The target is the headpiece (HP) domain of human actin-binding LIM protein 1. The site is a mostly helical surface that mixes hydrophobic side chains with acidic and basic ones.

Target sequence: MLEPKIFPYEMLMVTNRGRNKILREVDRTRLERHLAPEVFREIFGMSIQEFDRLPLWRRNDMKKKAKLF

Starting nanobody (VHH): QVQLVESGGGLVQAGGSLRLSCAASGRTSNIIMMGWFRRAPGKEREFVATIYLRAGSAFYTDSVKGRFTISRDHAKNTVSLQMNSLRPEDTAVYYCAALTISRSGIDIDANIYWGQGTRVTVSA

Backbone model:
């Protein structure tokens, strides 16, 4: 079973990305899953479990605003 | 806005040490992470190290683990990178970065700020 490799937020931001290597190691549809849990909480203000209970439109809107969509 | 000023770069022999510093000014209360990236001639900017300012957790790229240490001085809004056992392949311009987050309900405003860079040259 493979777990997502953790990257610093600065490497995952769509406004800062441009590298083929990062794209190959990263699921581009789930950028937020590559965050360490404490980073996730700092960015989104909630745990990933709490985030997953939000409706999809809200999750996508929050990811877009965090430059992870 | 946030302004970042790096210092501490220079010329050093392989095996030597340098300590880089980065001071943040401006609207620093929203900074959640600070870190270092580097760009070697003809190469693209790569991640080196980052630190969460609240939790103090640090992350490093594999090639610098065990040799570089990132640390923060809370009182000075300053981040430092202690670079030990330097190698010629560490030669690069090192850039300080700061990440700010503002939240208002579901609105998130995330921005990254860069310093001007400080040159590190490691001679054989």

All structures and effects described here are computed predictions, and none has been confirmed by experiment. Numbering is sequential along each chain rather than by an antibody scheme.

The first candidate combines Met33Tyr, Tyr52Lys, Phe59Leu and Arg103Ser, and is predicted to bind more weakly than the start, which remains the incumbent. Originally, Tyr52 in CDR2 rests on target Val39, while Arg103 in CDR3 meets target Gly45 and hydrogen-bonds to the backbone of target Glu42. The variant cannot be placed reliably, so its contacts are unknown.

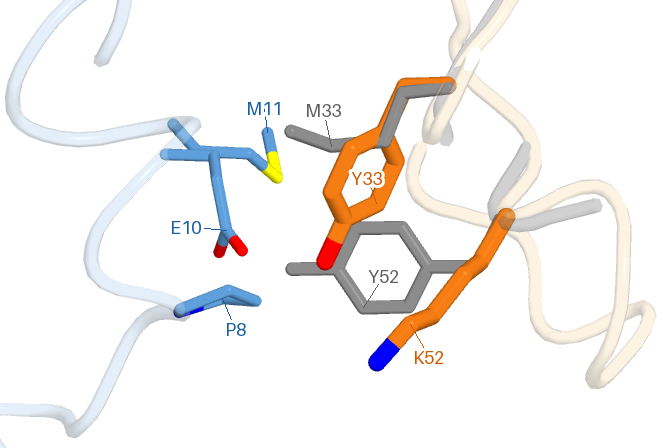
Met33Tyr and Tyr52Lys near target Pro8, Glu10 and Met11, with the old binder overlaid on the new pose, old side chains in gray, new ones in orange and target residues in blue. Here and below, any dashes link polar atoms that lie close in one sampled model; the description keeps to bonds found in a majority of the models.

Together, Ile32His, Ile106Thr, Asp107Gln and Ala110Tyr leave predicted binding about the same. His32 hydrogen-bonds to target Glu42 and Tyr110 to the backbone of target Ile43, but the pose shifts and salt bridges to target Glu42 and Lys65 disappear. Gains and losses may cancel, and the incumbent stays.

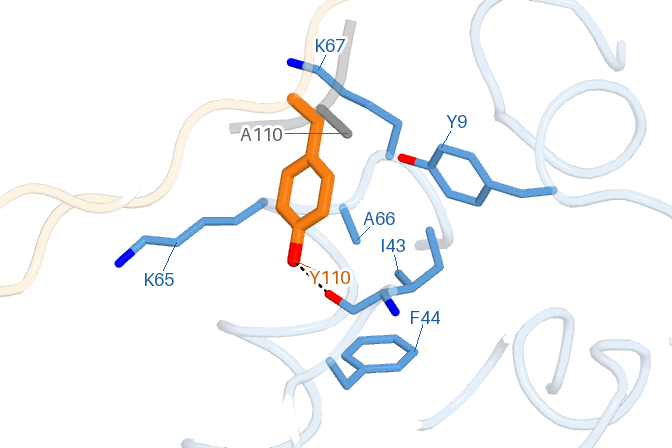
Ala110Tyr among target Tyr9, Ile43, Lys65 and Ala66.

Arg54Ile alone has little effect on predicted binding and is set aside. This CDR2 swap trades a salt bridge with target Glu42 for a glancing contact, suggesting that the charge pair is dispensable.

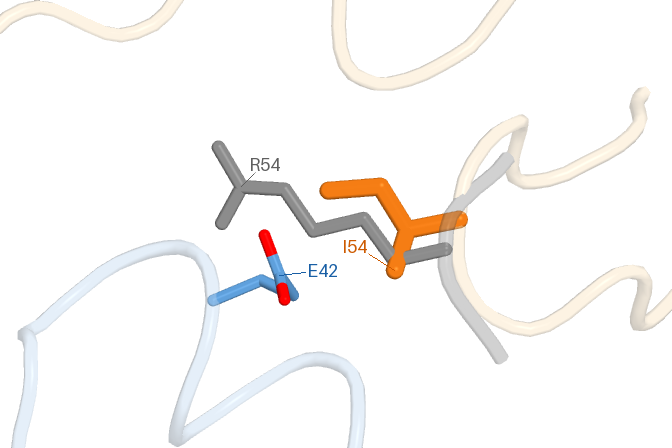
Arg54Ile beside target Glu42.

Asp107Gly yields a comparable predicted binder and is not retained. Glycine gives up the CDR3 salt bridge to target Lys65 but also removes a negative charge near target Asp61, which may compensate.

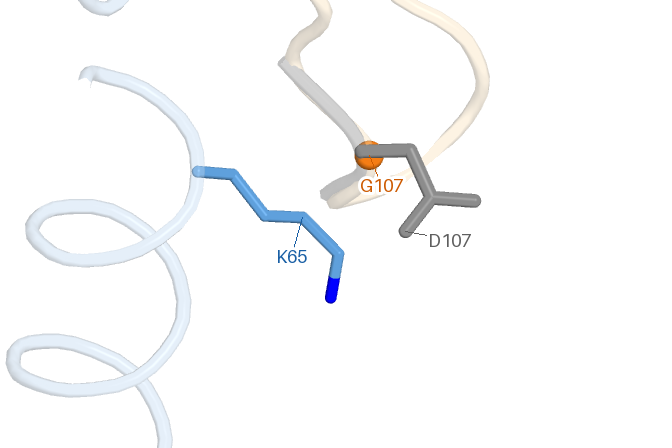
Asp107Gly beside target Lys65.

The set Thr50Lys, Tyr52Ile, Arg103Tyr and Ala110Glu is predicted to destabilize the complex. In the incumbent, Thr50 hydrogen-bonds to target Glu10, and Ala110 lies against target Tyr9 and Ala66. Long, charged replacements may fit poorly there, but Tyr52 and Arg103 also change, and no dependable pose emerges to separate these causes.

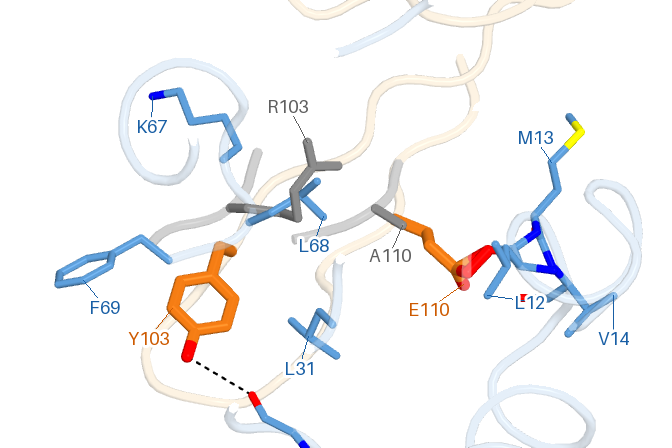
Arg103Tyr and Ala110Glu near target Met13, Arg28 and Phe69, with the old binder overlaid on the new pose.

With Ile112Arg, the nanobody is predicted to bind more tightly, and this candidate becomes the incumbent. Ile112 in CDR3 sits against target Glu10 and Met13, whereas arginine only grazes them. A positive charge near that glutamate might help, but several other CDR3 contacts recede, and the contacts alone do not explain the gain.

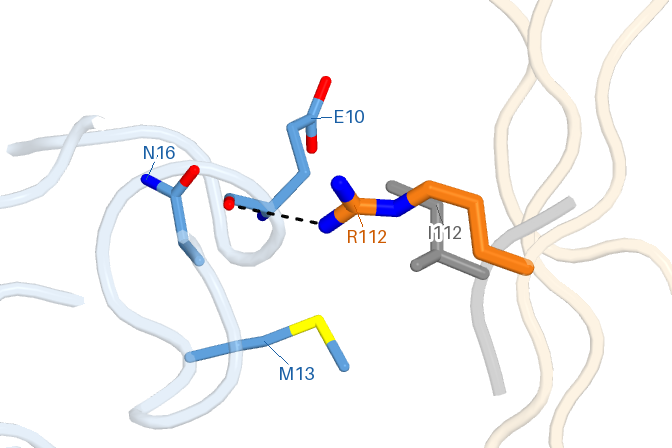
Ile112Arg near target Glu10, Met13 and Asn16.

Arg112Gln leaves predicted binding essentially unchanged, so arginine stays. Glutamine makes no persistent target contact, while binder Tyr52 gains a hydrogen bond to target Glu10. A positive charge at position 112 therefore seems unnecessary.

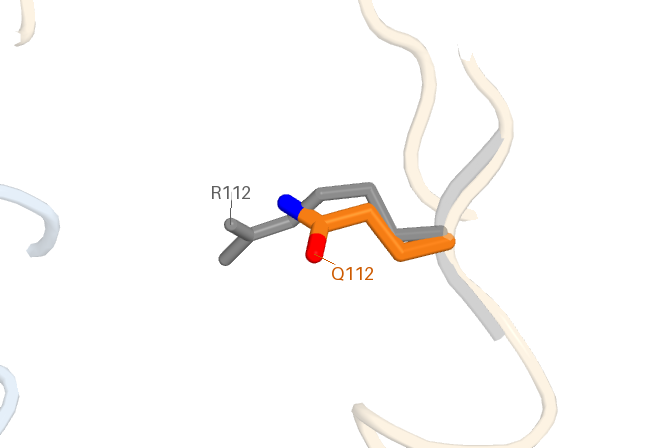
Arg112Gln, with the old binder overlaid on the new pose and no target residue near enough to draw.

The candidate carrying Ala55Ser, Thr100Arg, Asp107Gly and Arg112Met is a poorer predicted binder. Met112 restores packing against target Glu10 and Met13, but Ser55 loosens from target Glu38, Gly107 loses target Lys65, and Arg100, like the threonine before it, finds no lasting partner. No single swap can be blamed.

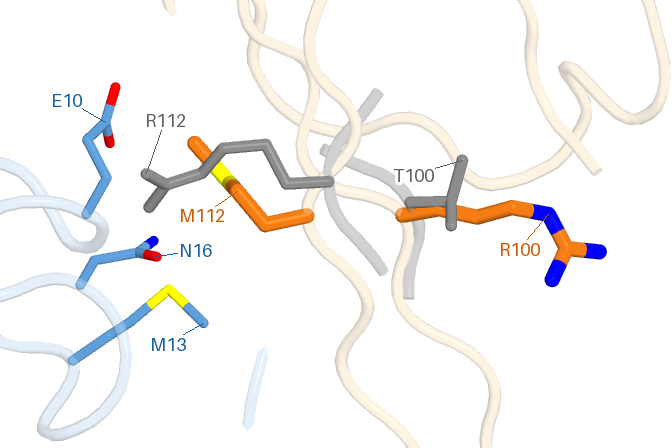
Arg112Met and Thr100Arg with target Glu10, Met13 and Asn16.

With Met33Ser, Arg54Ile, Ala55Ser and Leu99Val, predicted binding is much stronger, and all four swaps enter the incumbent. In CDR1, Ser33 exchanges methionine's contact with target Tyr9 for a hydrogen bond to target Glu10, which binder Tyr52 now also bonds. In CDR3, Val99 fits against target Tyr9 and Glu10, where leucine only brushed the tyrosine. Ile54 eases away from target Glu42, and Ser55 preserves the contact with target Glu38. Smaller residues at 33 and 99 plausibly let target Glu10 settle among hydroxyl groups, although neither swap is tested alone.

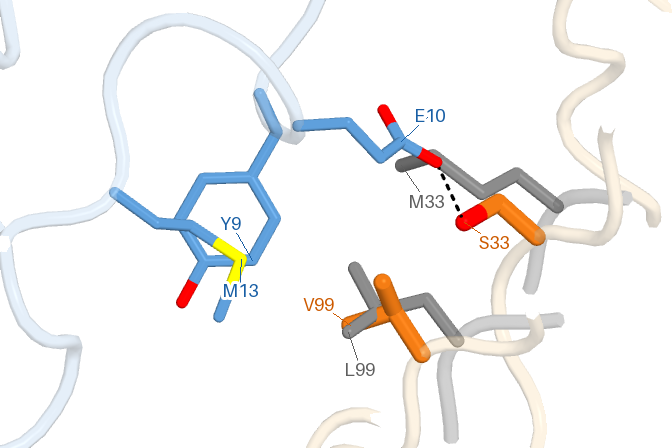
Leu99Val and Met33Ser with target Tyr9, Glu10 and Met13.

Ile54Ala makes no clear difference to predicted binding, and isoleucine is kept. Both residues merely skim target Glu42, consistent with a position that tolerates very different side chains.

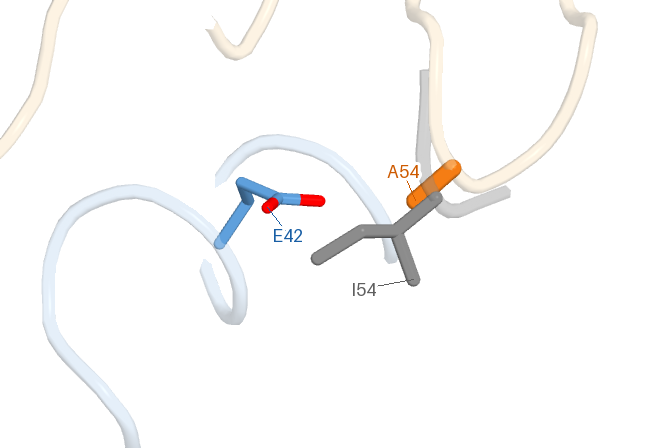
Ile54Ala beside target Glu42.

A candidate with Phe59Leu, Ile101Pro, Arg103Gly and Ile106Asp is predicted to bind far more weakly. In the incumbent, Phe59 covers target Ile6 and Pro8, Ile101 meets target Tyr9 and Ile43, Arg103 bonds to the target backbone at Glu42 and Ile43, and Ile106 leans on target Arg58. The swaps reduce nonpolar surface, and proline and glycine may reshape CDR3, but without a reliable pose this remains conjecture.

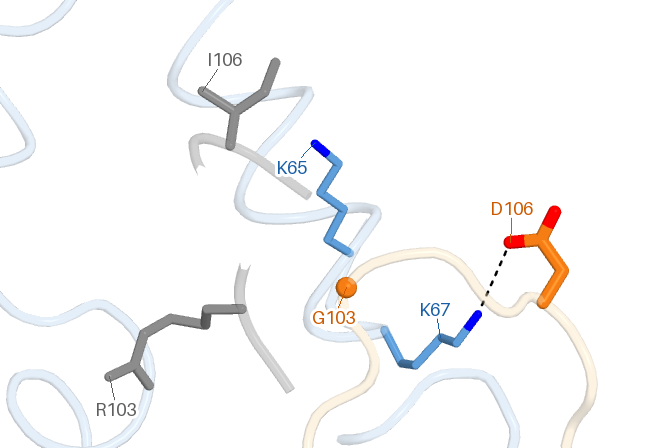
Arg103Gly and Ile106Asp near target Lys65 and Lys67, with the old binder overlaid on the new pose.

Arg112Gln, applied to the current incumbent, is predicted to stabilize the complex and is carried forward. Arginine here touches target Met13 and bonds to the backbone of target Glu10, while glutamine's amide instead hydrogen-bonds to target Asn16. That bond was absent when the same swap was neutral, so its value may depend on the surrounding residues.

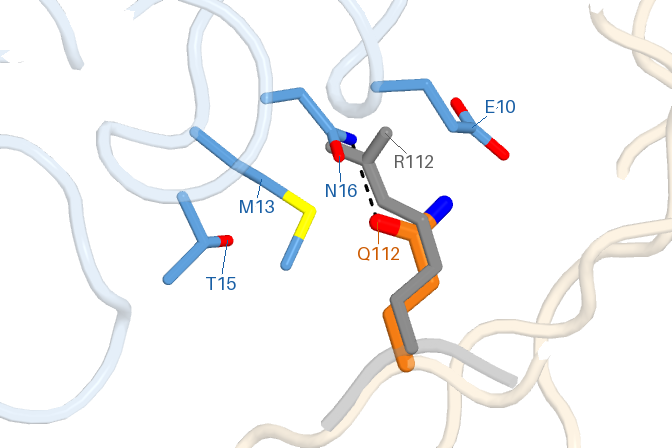
Arg112Gln among target Glu10, Met13, Thr15 and Asn16.

Combining Ile32Ala, Val99Leu, Ile106Pro and Ile108Leu weakens predicted binding. Ala32 still meets target Glu42, but Leu99 contacts target Met13 in place of Glu10. Pro106 and Leu108 both lose target Met62, although the proline's backbone bonds to target Lys65. Poorer packing at either patch could be responsible.

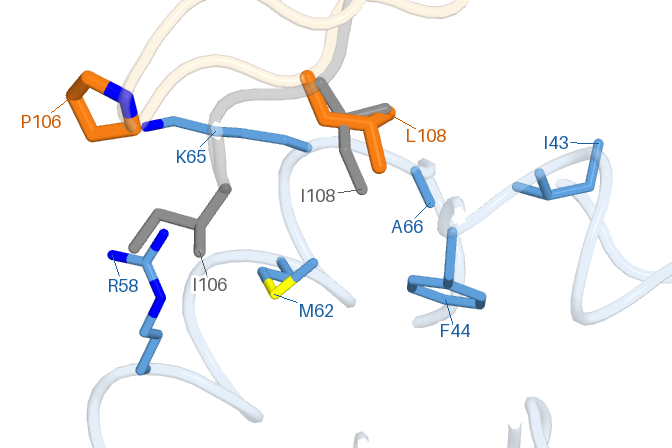
Ile108Leu and Ile106Pro with target Phe44, Arg58, Met62 and Lys65.

Ile106Pro, Asp107Gly, Ile108Leu and Asn111Glu together give predicted binding on a par with the incumbent, which stands. Packing against target Met62 and the salt bridge to target Lys65 are lost, and binder position 111 stays disengaged, while binder Ser55 gains hydrogen bonding to target Glu42. Tolerance of Pro106 and Leu108 here points tentatively to Val99Leu or Ile32Ala in the preceding decline.

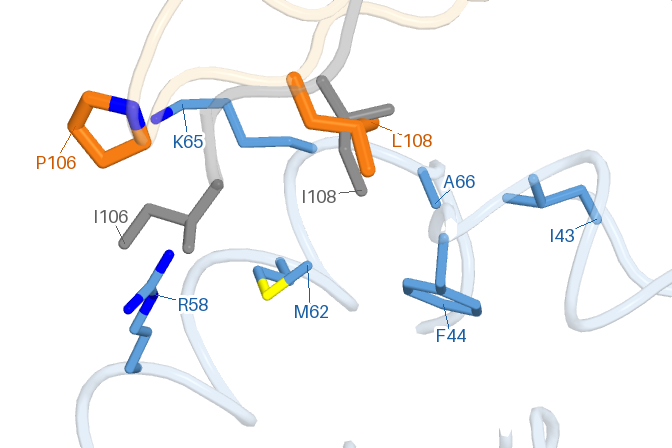
Ile108Leu and Ile106Pro near target Phe44, Arg58, Met62 and Ala66.

On its own, Ile108Leu is neutral for predicted binding and is not adopted. Leucine covers the same target residues, Phe44, Met62, Lys65 and Ala66, so this largely nonpolar patch appears to accept either isomer.

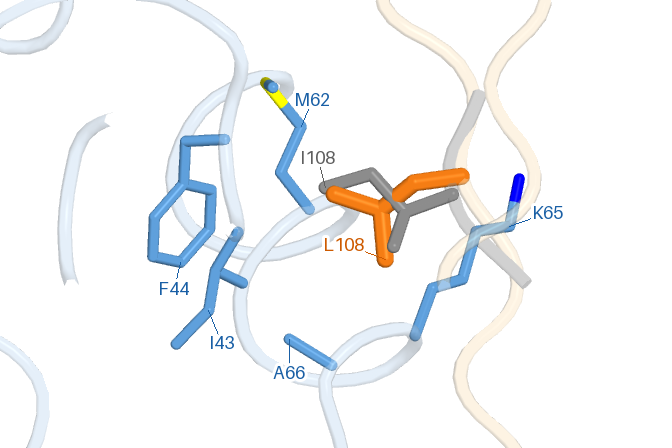
Ile108Leu against target Phe44, Met62, Lys65 and Ala66.

The candidate bearing Val99Thr, Ile101Val, Ala110Ile and Gln112Met is predicted to bind about as tightly as the incumbent and does not replace it. Thr99 hydrogen-bonds to target Glu10, and Ile110 reaches target Tyr9 and Ile43. Perhaps offsetting this, Val101 withdraws from target Ile43, binder Thr50 loses its bond to target Glu10, and Met112 trades the bond to target Asn16 for packing.

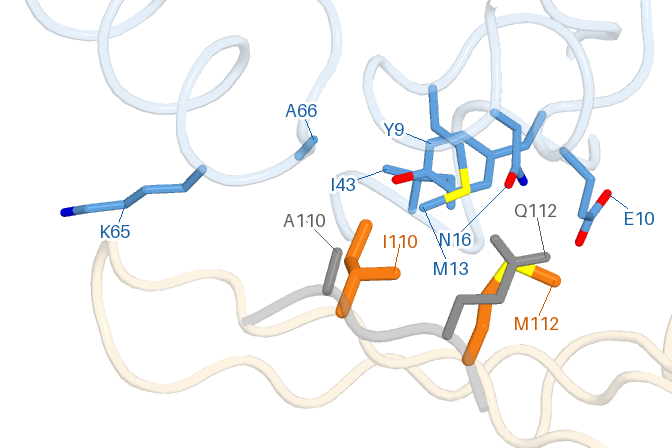
Ala110Ile and Gln112Met with target Tyr9, Glu10, Met13, Asn16 and Ile43.

The best design overall carries Met33Ser, Arg54Ile, Ala55Ser, Leu99Val and Ile112Gln. It is a far better predicted binder than the start, with a confidently modelled interface.

Final sequence: QVQLVESGGGLVQAGGSLRLSCAASGRTSNIISMGWFRRAPGKEREFVATIYLISGSAFYTDSVKGRFTISRDHAKNTVSLQMNSLRPEDTAVYYCAAVTISRSGIDIDANQYWGQGTRVTVSA

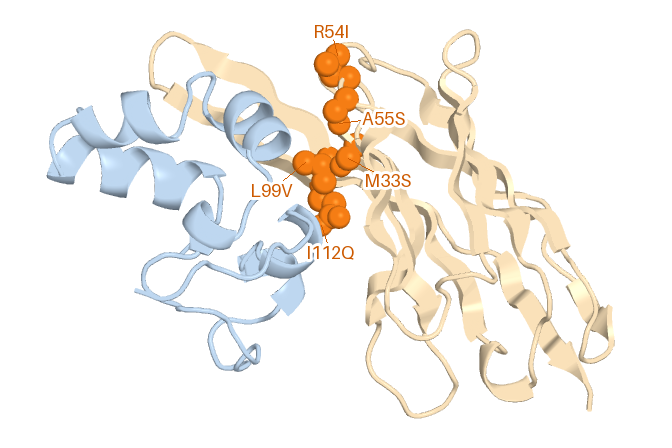
The whole final complex, with the target in pale blue, the binder in pale orange and side chains that differ from the start as orange spheres.

Against this target, the predictions favor a binder that surrounds target Glu10 with hydroxyl groups from Ser33, Thr50 and Tyr52, alongside a compact, branched residue at 99. In that setting they prefer glutamine at 112, within reach of target Asn16. Nonpolar contacts complete the modelled interface: binder Phe47 and Phe59 around target Pro8, Ile101 on target Ile43, and isoleucine or leucine at 108 on target Phe44 and Met62. Salt bridges from binder positions 54 and 107 appear optional. Combinations that replace Tyr52 or the backbone-binding Arg103 are best avoided, since each gives weaker predicted binding and an uncertain pose, though neither residue is tested in isolation.